# Tuning a minibinder for an Agenet domain-containing protein

The target is an Agenet domain-containing protein from asterids, possibly just one domain of it: MGFKRGDVIEVASKDEGFVGSYYEAIVVCQPLKKDYIVQYKTLMRDDHSGPLTEFVTLDELRPVPPEIPVSRFDVHDRVDAYSNDGWWVGKITGKIGATYFVYFELSGDECGYGISDLRVHQDWADGKWICSKEGAISV

The starting binder: NDEELSEKARYELTEAFRDAIREVGFDDAEDVLASVRRRSRAYGELFEEVYEEELAAARAREEAQ

Co-folded model of the target and the binder:
Amino acid sequence: MGFKRGDVIEVASKDEGFVGSYYEAIVVCQPLKKDYIVQYKTLMRDDHSGPLTEFVTLDELRPVPPEIPVSRFDVHDRVDAYSNDGWWVGKITGKIGATYFVYFELSGDECGYGISDLRVHQDWADGKWICSKEGAISV
Amino acid sequence: NDEELSEKARYELTEAFRDAIREVGFDDAEDVLASVRRRSRAYGELFEEVYEEELAAARAREEAQ
Repeated sequence: MGFKRGDVIEVASKDEGFVGSYYEAIVVCQPLKKDYIVQYKTLMRDDHSGPLTEFVTLDELRPVPPEIPVSRFDVHDRVDAYSNDGWWVGKITGKIGATYFVYFELSGDECGYGISDLRVHQDWADGKWICSKEGAISV
Repeated sequence: NDEELSEKARYELTEAFRDAIREVGFDDAEDVLASVRRRSRAYGELFEEVYEEELAAARAREEAQ
């Protein structure tokens, strides 16, 4: 079980400030059995000189989740909202027009998103996808 | 691995880190060092030691040419 050079994956960083987020990255190499070096697609170095490259552990990595098409979200649905060049886990609290409102438990913020910036939240556990919306395992 | 590395672990990690540094290049390896330090002090100290050794060796080769 593991990832290979060139795999497109998501990093669920355990660093303070990134808990509850997923950032897409590419595997650069695997220096140790459970340790990887990845380069982020969108997350940049602090000096903005280029994409950030990071040492991460296997338990911080997951595949890119499968797309689950939905025509709408309902109140209390768990979603990932695309913000700050990454996906952030939240919960639908309402809708006004075409704008869904999402509550982010860790920050206490609530923000509005169009459906194209939302996806069904999924957990990666034991090599399987678990879909929050219907409680079914998607993979 | 939190406090100190055994002699065997240190040897094996040194080779892995050297290979990784050569793979990603010095600029990227410098960024990687920060993330290694956050995860393990012992790994970070060793990674930095290997990084500095590799950098010094590269500079010495250029000066000899």

All structures and binding effects here are computed predictions, and none has been tested in an experiment.

## 1. What do A20R, E23R and R39E do to the starting binder?

The predicted effect is strongly negative, and no reliable binding pose emerges. Binder E23 and R39 originally form salt bridges with target R5 and E60, so reversing their charges probably turns attraction into repulsion. A20R also adds bulk beside target C29, P31 and I37. The starting binder remains the working design.

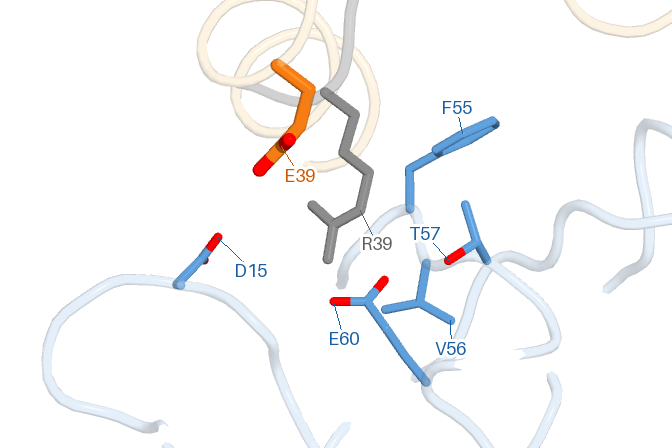
R39E overlaid on the earlier pose near target F55 and E60, with the old side chain gray, the new one orange and target residues blue. Here and below, any dashes link polar atoms that lie close in one sampled model; the discussion ignores those that don't recur across predictions.

## 2. How about A9E, D31Y and R38Y?

Together they have a positive predicted effect. Binder position 31 trades its salt bridge with target R45 for packing against R45 and L52. Position 38 gives up salt bridges to target D15 and E54, but still rests against D15 and now hydrogen bonds to the E16 backbone. Binder E23 loses its contact with target C29, and position 9 has no lasting contact either way. The tyrosines may repay the lost charge pairs, though no mutation is isolated. All three enter the working design.

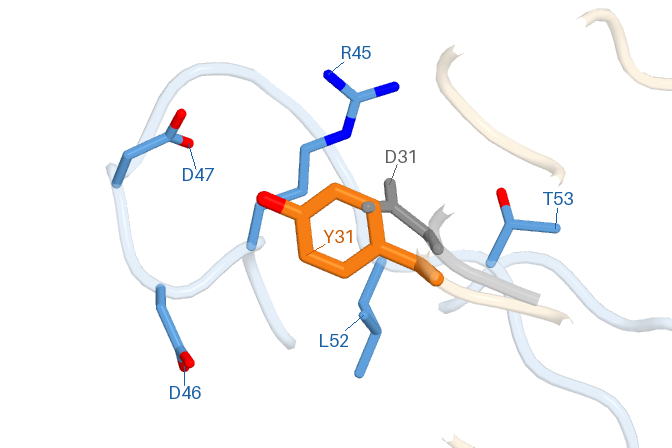
D31Y beside target R45 and L52.

## 3. What follows from Y31T and R38 restored by Y38R?

The predicted effect is positive, and both mutations carry forward. Binder T31 keeps the contact with target L52, lets go of R45 and adds a hydrogen bond to the T53 backbone, a natural role for a short polar side chain. Binder R38 recovers its salt bridges to target D15 and E54, while binder V32 gains contact with E54. Either mutation could account for the gain.

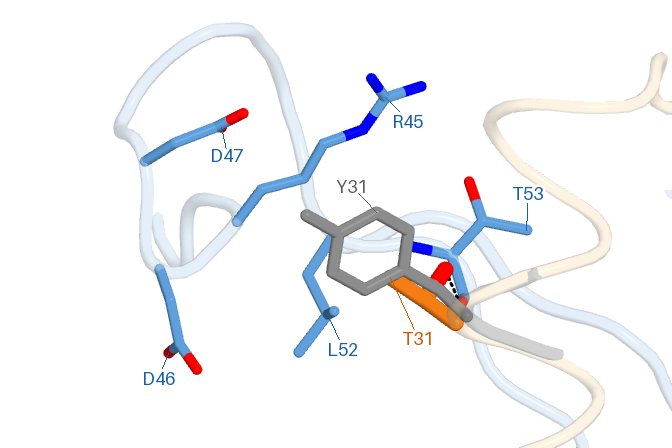
Y31T with target R45, L52 and T53.

## 4. How does the binder respond to D28Y, T31F and R38H?

With a large negative predicted effect: the binder can no longer be placed with confidence. The mutations remove side chains that pair with target R45, D15 and E54 and hydrogen bond to the T53 backbone. Rings are probably poor substitutes for this polar network, and the working design stays put.

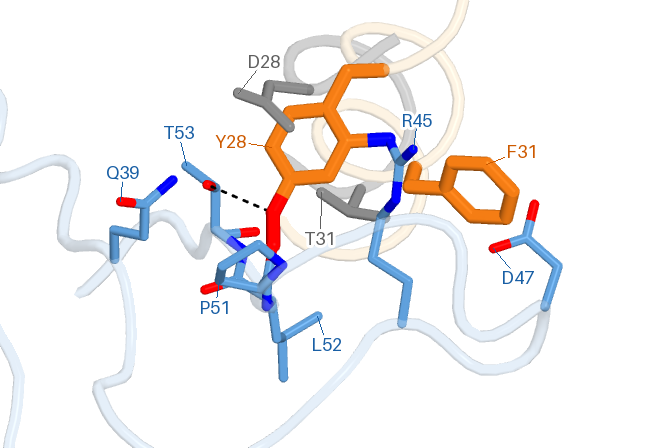
D28Y and T31F near target R45, L52 and T53.

## 5. What happens with D27Q and S35Y?

The predicted effect is sharply negative, leaving the pose uncertain, so neither is kept. Binder D27 only grazes target R45, but binder S35 sits against target E54 and F55 and hydrogen bonds to the F55 backbone. Tyrosine may be too large for a site so close to the target's main chain.

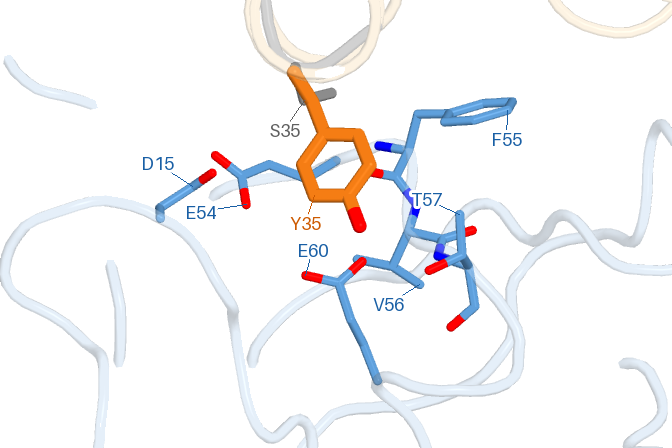
S35Y overlaid on the earlier pose beside target E54 and F55.

## 6. Do E23R and S35L help or hurt?

They are predicted to have a strongly negative effect, with no dependable pose, and are dropped. E23R puts a positive charge opposite target R5. Leucine at binder position 35 is bulkier than serine and lacks a hydroxyl to offer the target's F55 backbone. Either could be responsible.

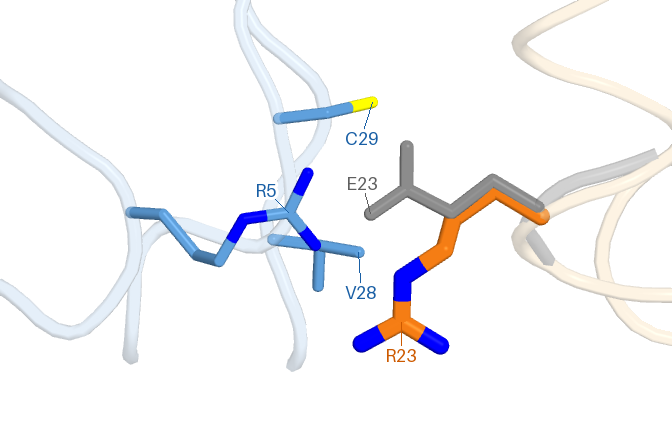
E23R overlaid on the earlier pose near target R5, V28 and C29.

## 7. What comes of E23W and R39L?

The predicted effect is negative. Binder W23 lies against target R5 and C29 and hydrogen bonds to the V28 backbone, but cannot form the R5 salt bridge. Binder L39 touches target F55 and T57, giving up arginine's salt bridges to D15 and E60 and its hydrogen bond to the F55 backbone. Binder T31 and V32 gain contacts, while Y43 leaves target L32. The added packing apparently fails to cover the losses, so the working design stands.

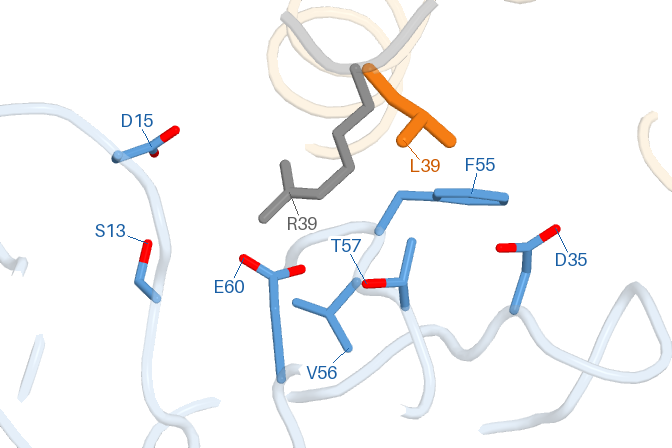
R39L among target D15, F55, T57 and E60.

## 8. Where do F17W, E23W and Y43L lead?

To a negative predicted effect, so none is retained. Binder W17 reaches target I37, and position 43 shifts from target L32 to F55, joined by binder F47. However, W23 only brushes target R5 and V28, and binder S35 and R38 lose packing with target F55 and D15, respectively. The missing R5 salt bridge is again a plausible cost.

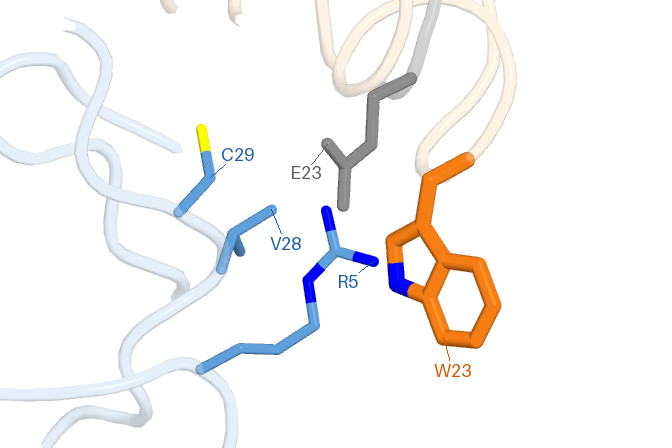
E23W beside target R5, V28 and C29.

## 9. What is the effect of E23Y, D28N and V32Y?

Strongly negative, by prediction, with no trustworthy pose. Binder positions 23 and 28 lose the charges that pair with target R5 and R45. Binder V32 nestles against target I37, T53 and E54, where tyrosine may not fit. The working design is unchanged.

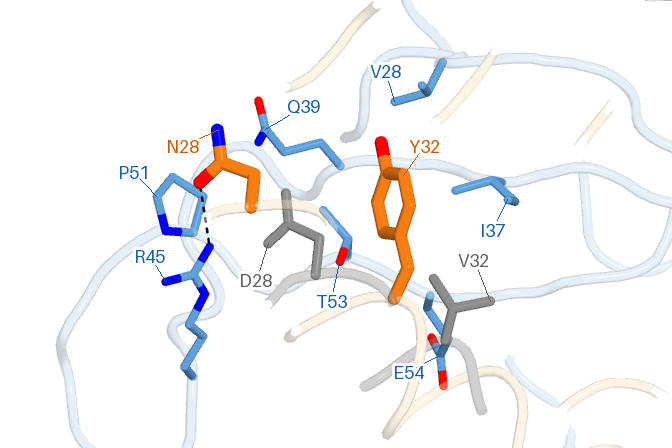
V32Y and D28N near target I37, R45, T53 and E54.

## 10. How do L13Y and E15T fare?

Their predicted effect is positive, and both join the working design. Binder Y13 leans on target L32, as leucine did, while position 15 has no persistent contact before or after. Elsewhere, binder F17 now meets target L32, and binder D28 gains a hydrogen bond to target T53. The benefit may come from a subtle resettling, since contacts at the mutated positions do not explain it.

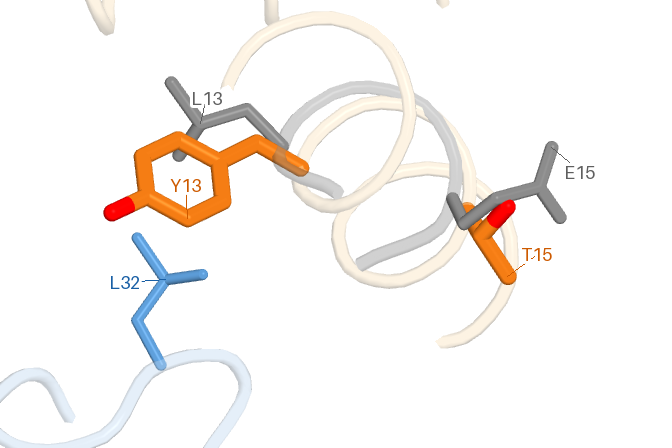
L13Y and E15T with target L32.

## 11. What if the binder carries A16G, A20E and V24D?

The predicted effect is heavily negative, with the pose unresolved, and the design is set aside. The original first-helix residues lightly touch a nonpolar target patch of V28, C29, P31, L32 and I37. Burying acids there is probably costly, and glycine can weaken the helix.

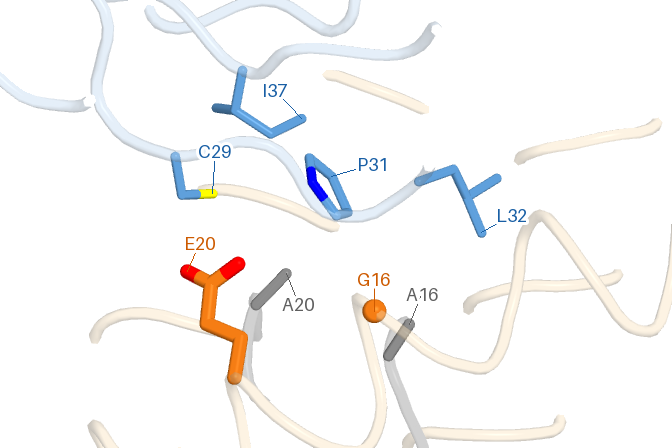
A20E and A16G facing target C29, P31, L32 and I37.

## 12. What do Y13L, A16M and R22G bring?

A large negative predicted effect, so the working design holds. Binder L13 still touches target L32, and M16 meets P31 and L32 more fully than alanine did. Yet binder F17 leaves L32, D28 loses its hydrogen bond to target T53, and R39 loses its salt bridge to target D15. Binder position 22 has no stable contact, but glycine there could destabilize the helix.

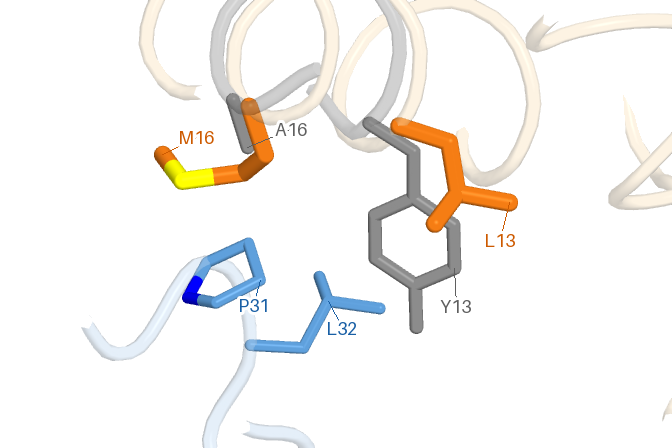
A16M and Y13L beside target P31 and L32.

## 13. How does a design with S35R and Y43N compare?

Its predicted effect is very negative, no convincing pose appears, and it is discarded. Arginine probably crowds serine's site against target E54 and F55. In the binder's third helix, Y43N removes a ring that contacts target L32 and F55.

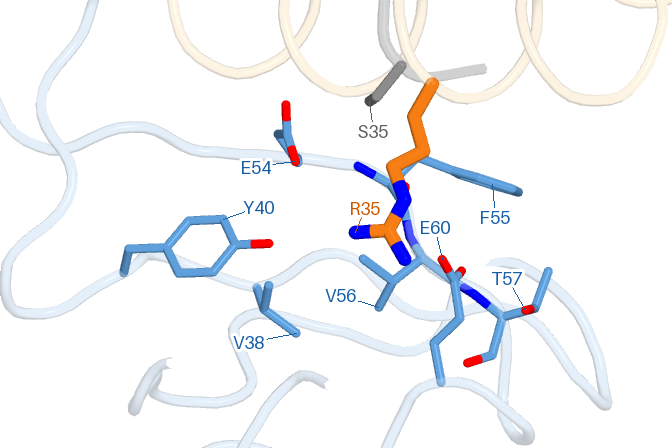
S35R overlaid on the earlier pose near target E54, F55 and V56.

## 14. What about T31A with S35L?

This pair has a strongly negative predicted effect, yields no reliable pose and is not kept. Binder T31 and S35 hydrogen bond to the backbone of target T53 and F55, respectively. Removing both hydroxyls probably loosens the binder's hold on that strand.

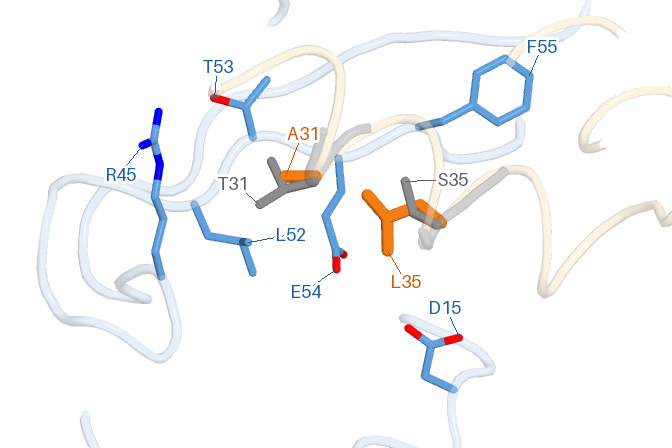
S35L and T31A overlaid on the earlier pose along target L52, T53, E54 and F55.

## 15. Which way do A16M and A57K move the prediction?

In the negative direction, so neither carries forward. Binder M16 expands alanine's light touch into packing with target L32, D35, Y36 and I37, and binder Y13 gains a hydrogen bond to D35. Meanwhile, binder F17 and V32 lose contact with target L32 and E54, respectively, and D28 loses its hydrogen bond to target T53. Binder position 57 stays off the interface. Methionine may win local contacts by unsettling the wider fit.

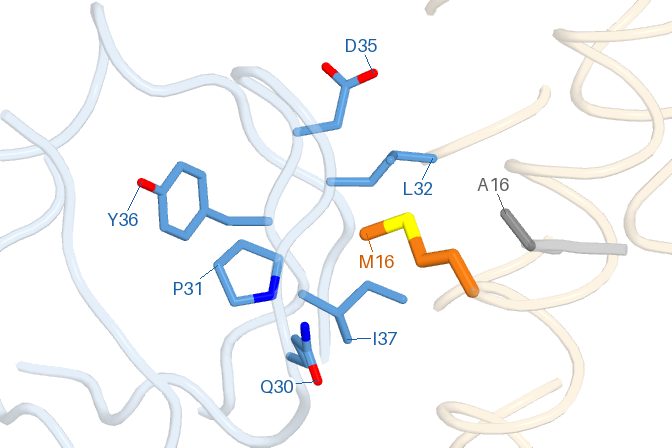
A16M among target L32, D35, Y36 and I37.

## 16. What results from E23Q and S35H?

The predicted effect is negative and large, with no clear pose, and the working design stays. Binder Q23 has no charge to pair with target R5, while histidine brings a ring into what appears to be a tight space beside target F55.

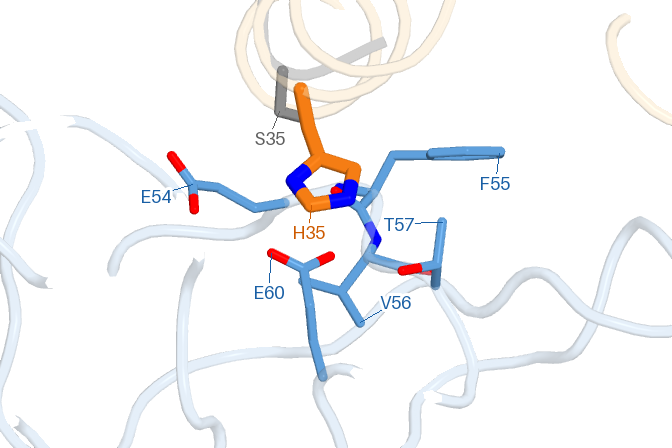
S35H overlaid on the earlier pose near target E54, F55 and V56.

## 17. How do A20I and E23D play out?

The predicted effect is negative, and both are left behind. Binder I20 engages target P31 and I37 more fully than alanine, and D23 preserves the salt bridge to target R5. Binder Y13 and A16 gain contacts, but F17, D28 and R39 lose the same interactions as in design 12. A bulkier residue or a shorter acid may nudge the binder out of position.

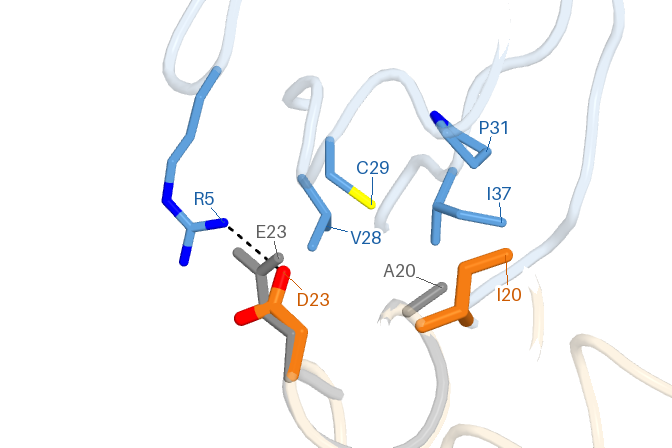
E23D and A20I near target R5, P31 and I37.

## 18. What changes with F17L and R38N?

The prediction shows a strongly negative effect, so neither is adopted. Binder L17 loses phenylalanine's contact with target L32 and merely skims P31. Binder N38, shorter than arginine and neutral, no longer engages target D15 or E54. Binder D28, R39 and Y43 also lose interactions, suggesting a broad loosening.

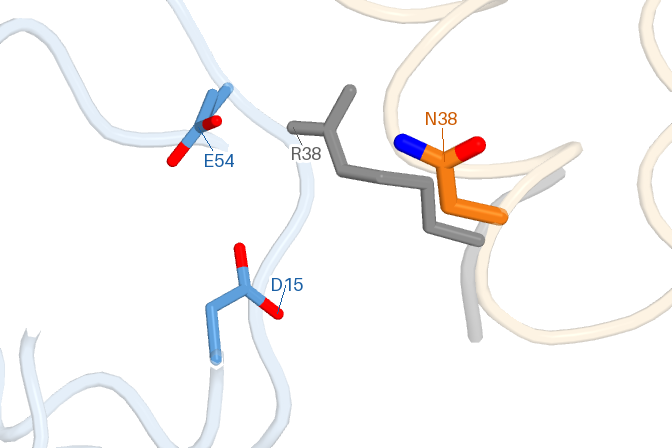
R38N with target D15 and E54.

## 19. What do V32A and S35R do together?

Their predicted effect is strongly negative, with no credible pose, and the working design is kept. Alanine at binder position 32 offers less surface to target I37, T53 and E54, and the freed space apparently does not accommodate arginine at 35.

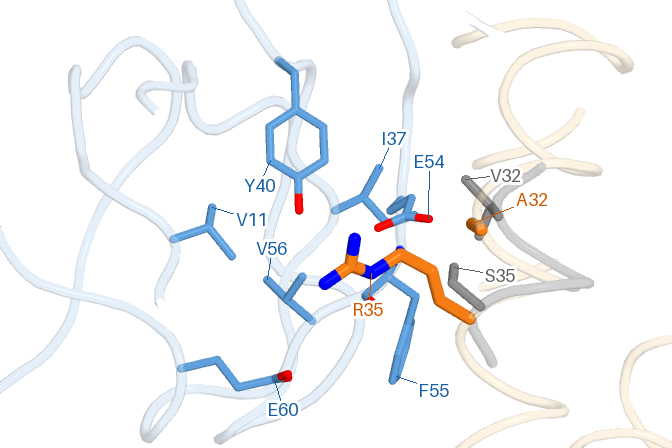
S35R and V32A overlaid on the earlier pose near target I37, E54 and F55.

## What does this target want from a binder?

The best overall is design 10, which carries A9E, L13Y, E15T and D31T and has a large positive predicted effect relative to the start: NDEELSEKERYEYTTAFRDAIREVGFDDAETVLASVRRRSRAYGELFEEVYEEELAAARAREEAQ

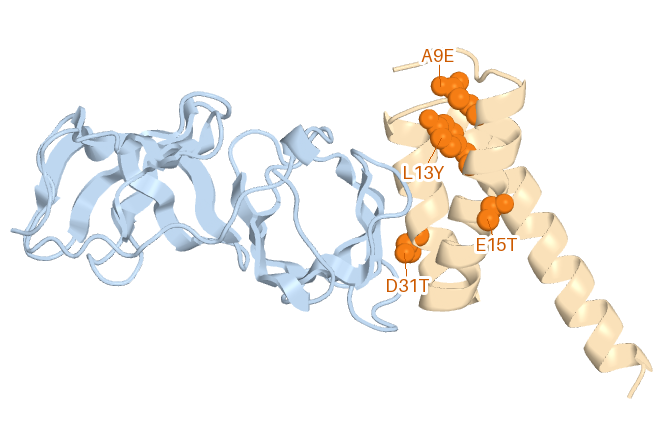
The final complex, with the target pale blue, the binder pale orange and side chains that differ from the start as orange spheres.

The predictions favor a binder whose second helix lies along the target strand from T53 to V56. Small hydroxyl-bearing residues, T31 and S35, hydrogen bond to that backbone, while compact V32 and V36 supply nonpolar packing. Every design that enlarges S35 loses its reliable pose, although each also carries another mutation.

Around this core, the models favor complementary charges: binder E23 with target R5, binder D28 with target R45, and binder R38 and R39 with the acidic group of target D15, E54 and E60. Position 38 has some latitude, since tyrosine appears there in an improved design. The binder's aromatic Y13, F17 and Y43 gather around target L32, with Y43 also reaching F55.

The predictions argue against bulk at binder position 35, removing or reversing the charges at 23, 28 and 39, and putting charges opposite the target's nonpolar patch. Designs with glycine added to the first helix also fare poorly. Alanine appears preferable at 16 and 20, where larger nonpolar residues gain local contacts in designs that lose interactions elsewhere.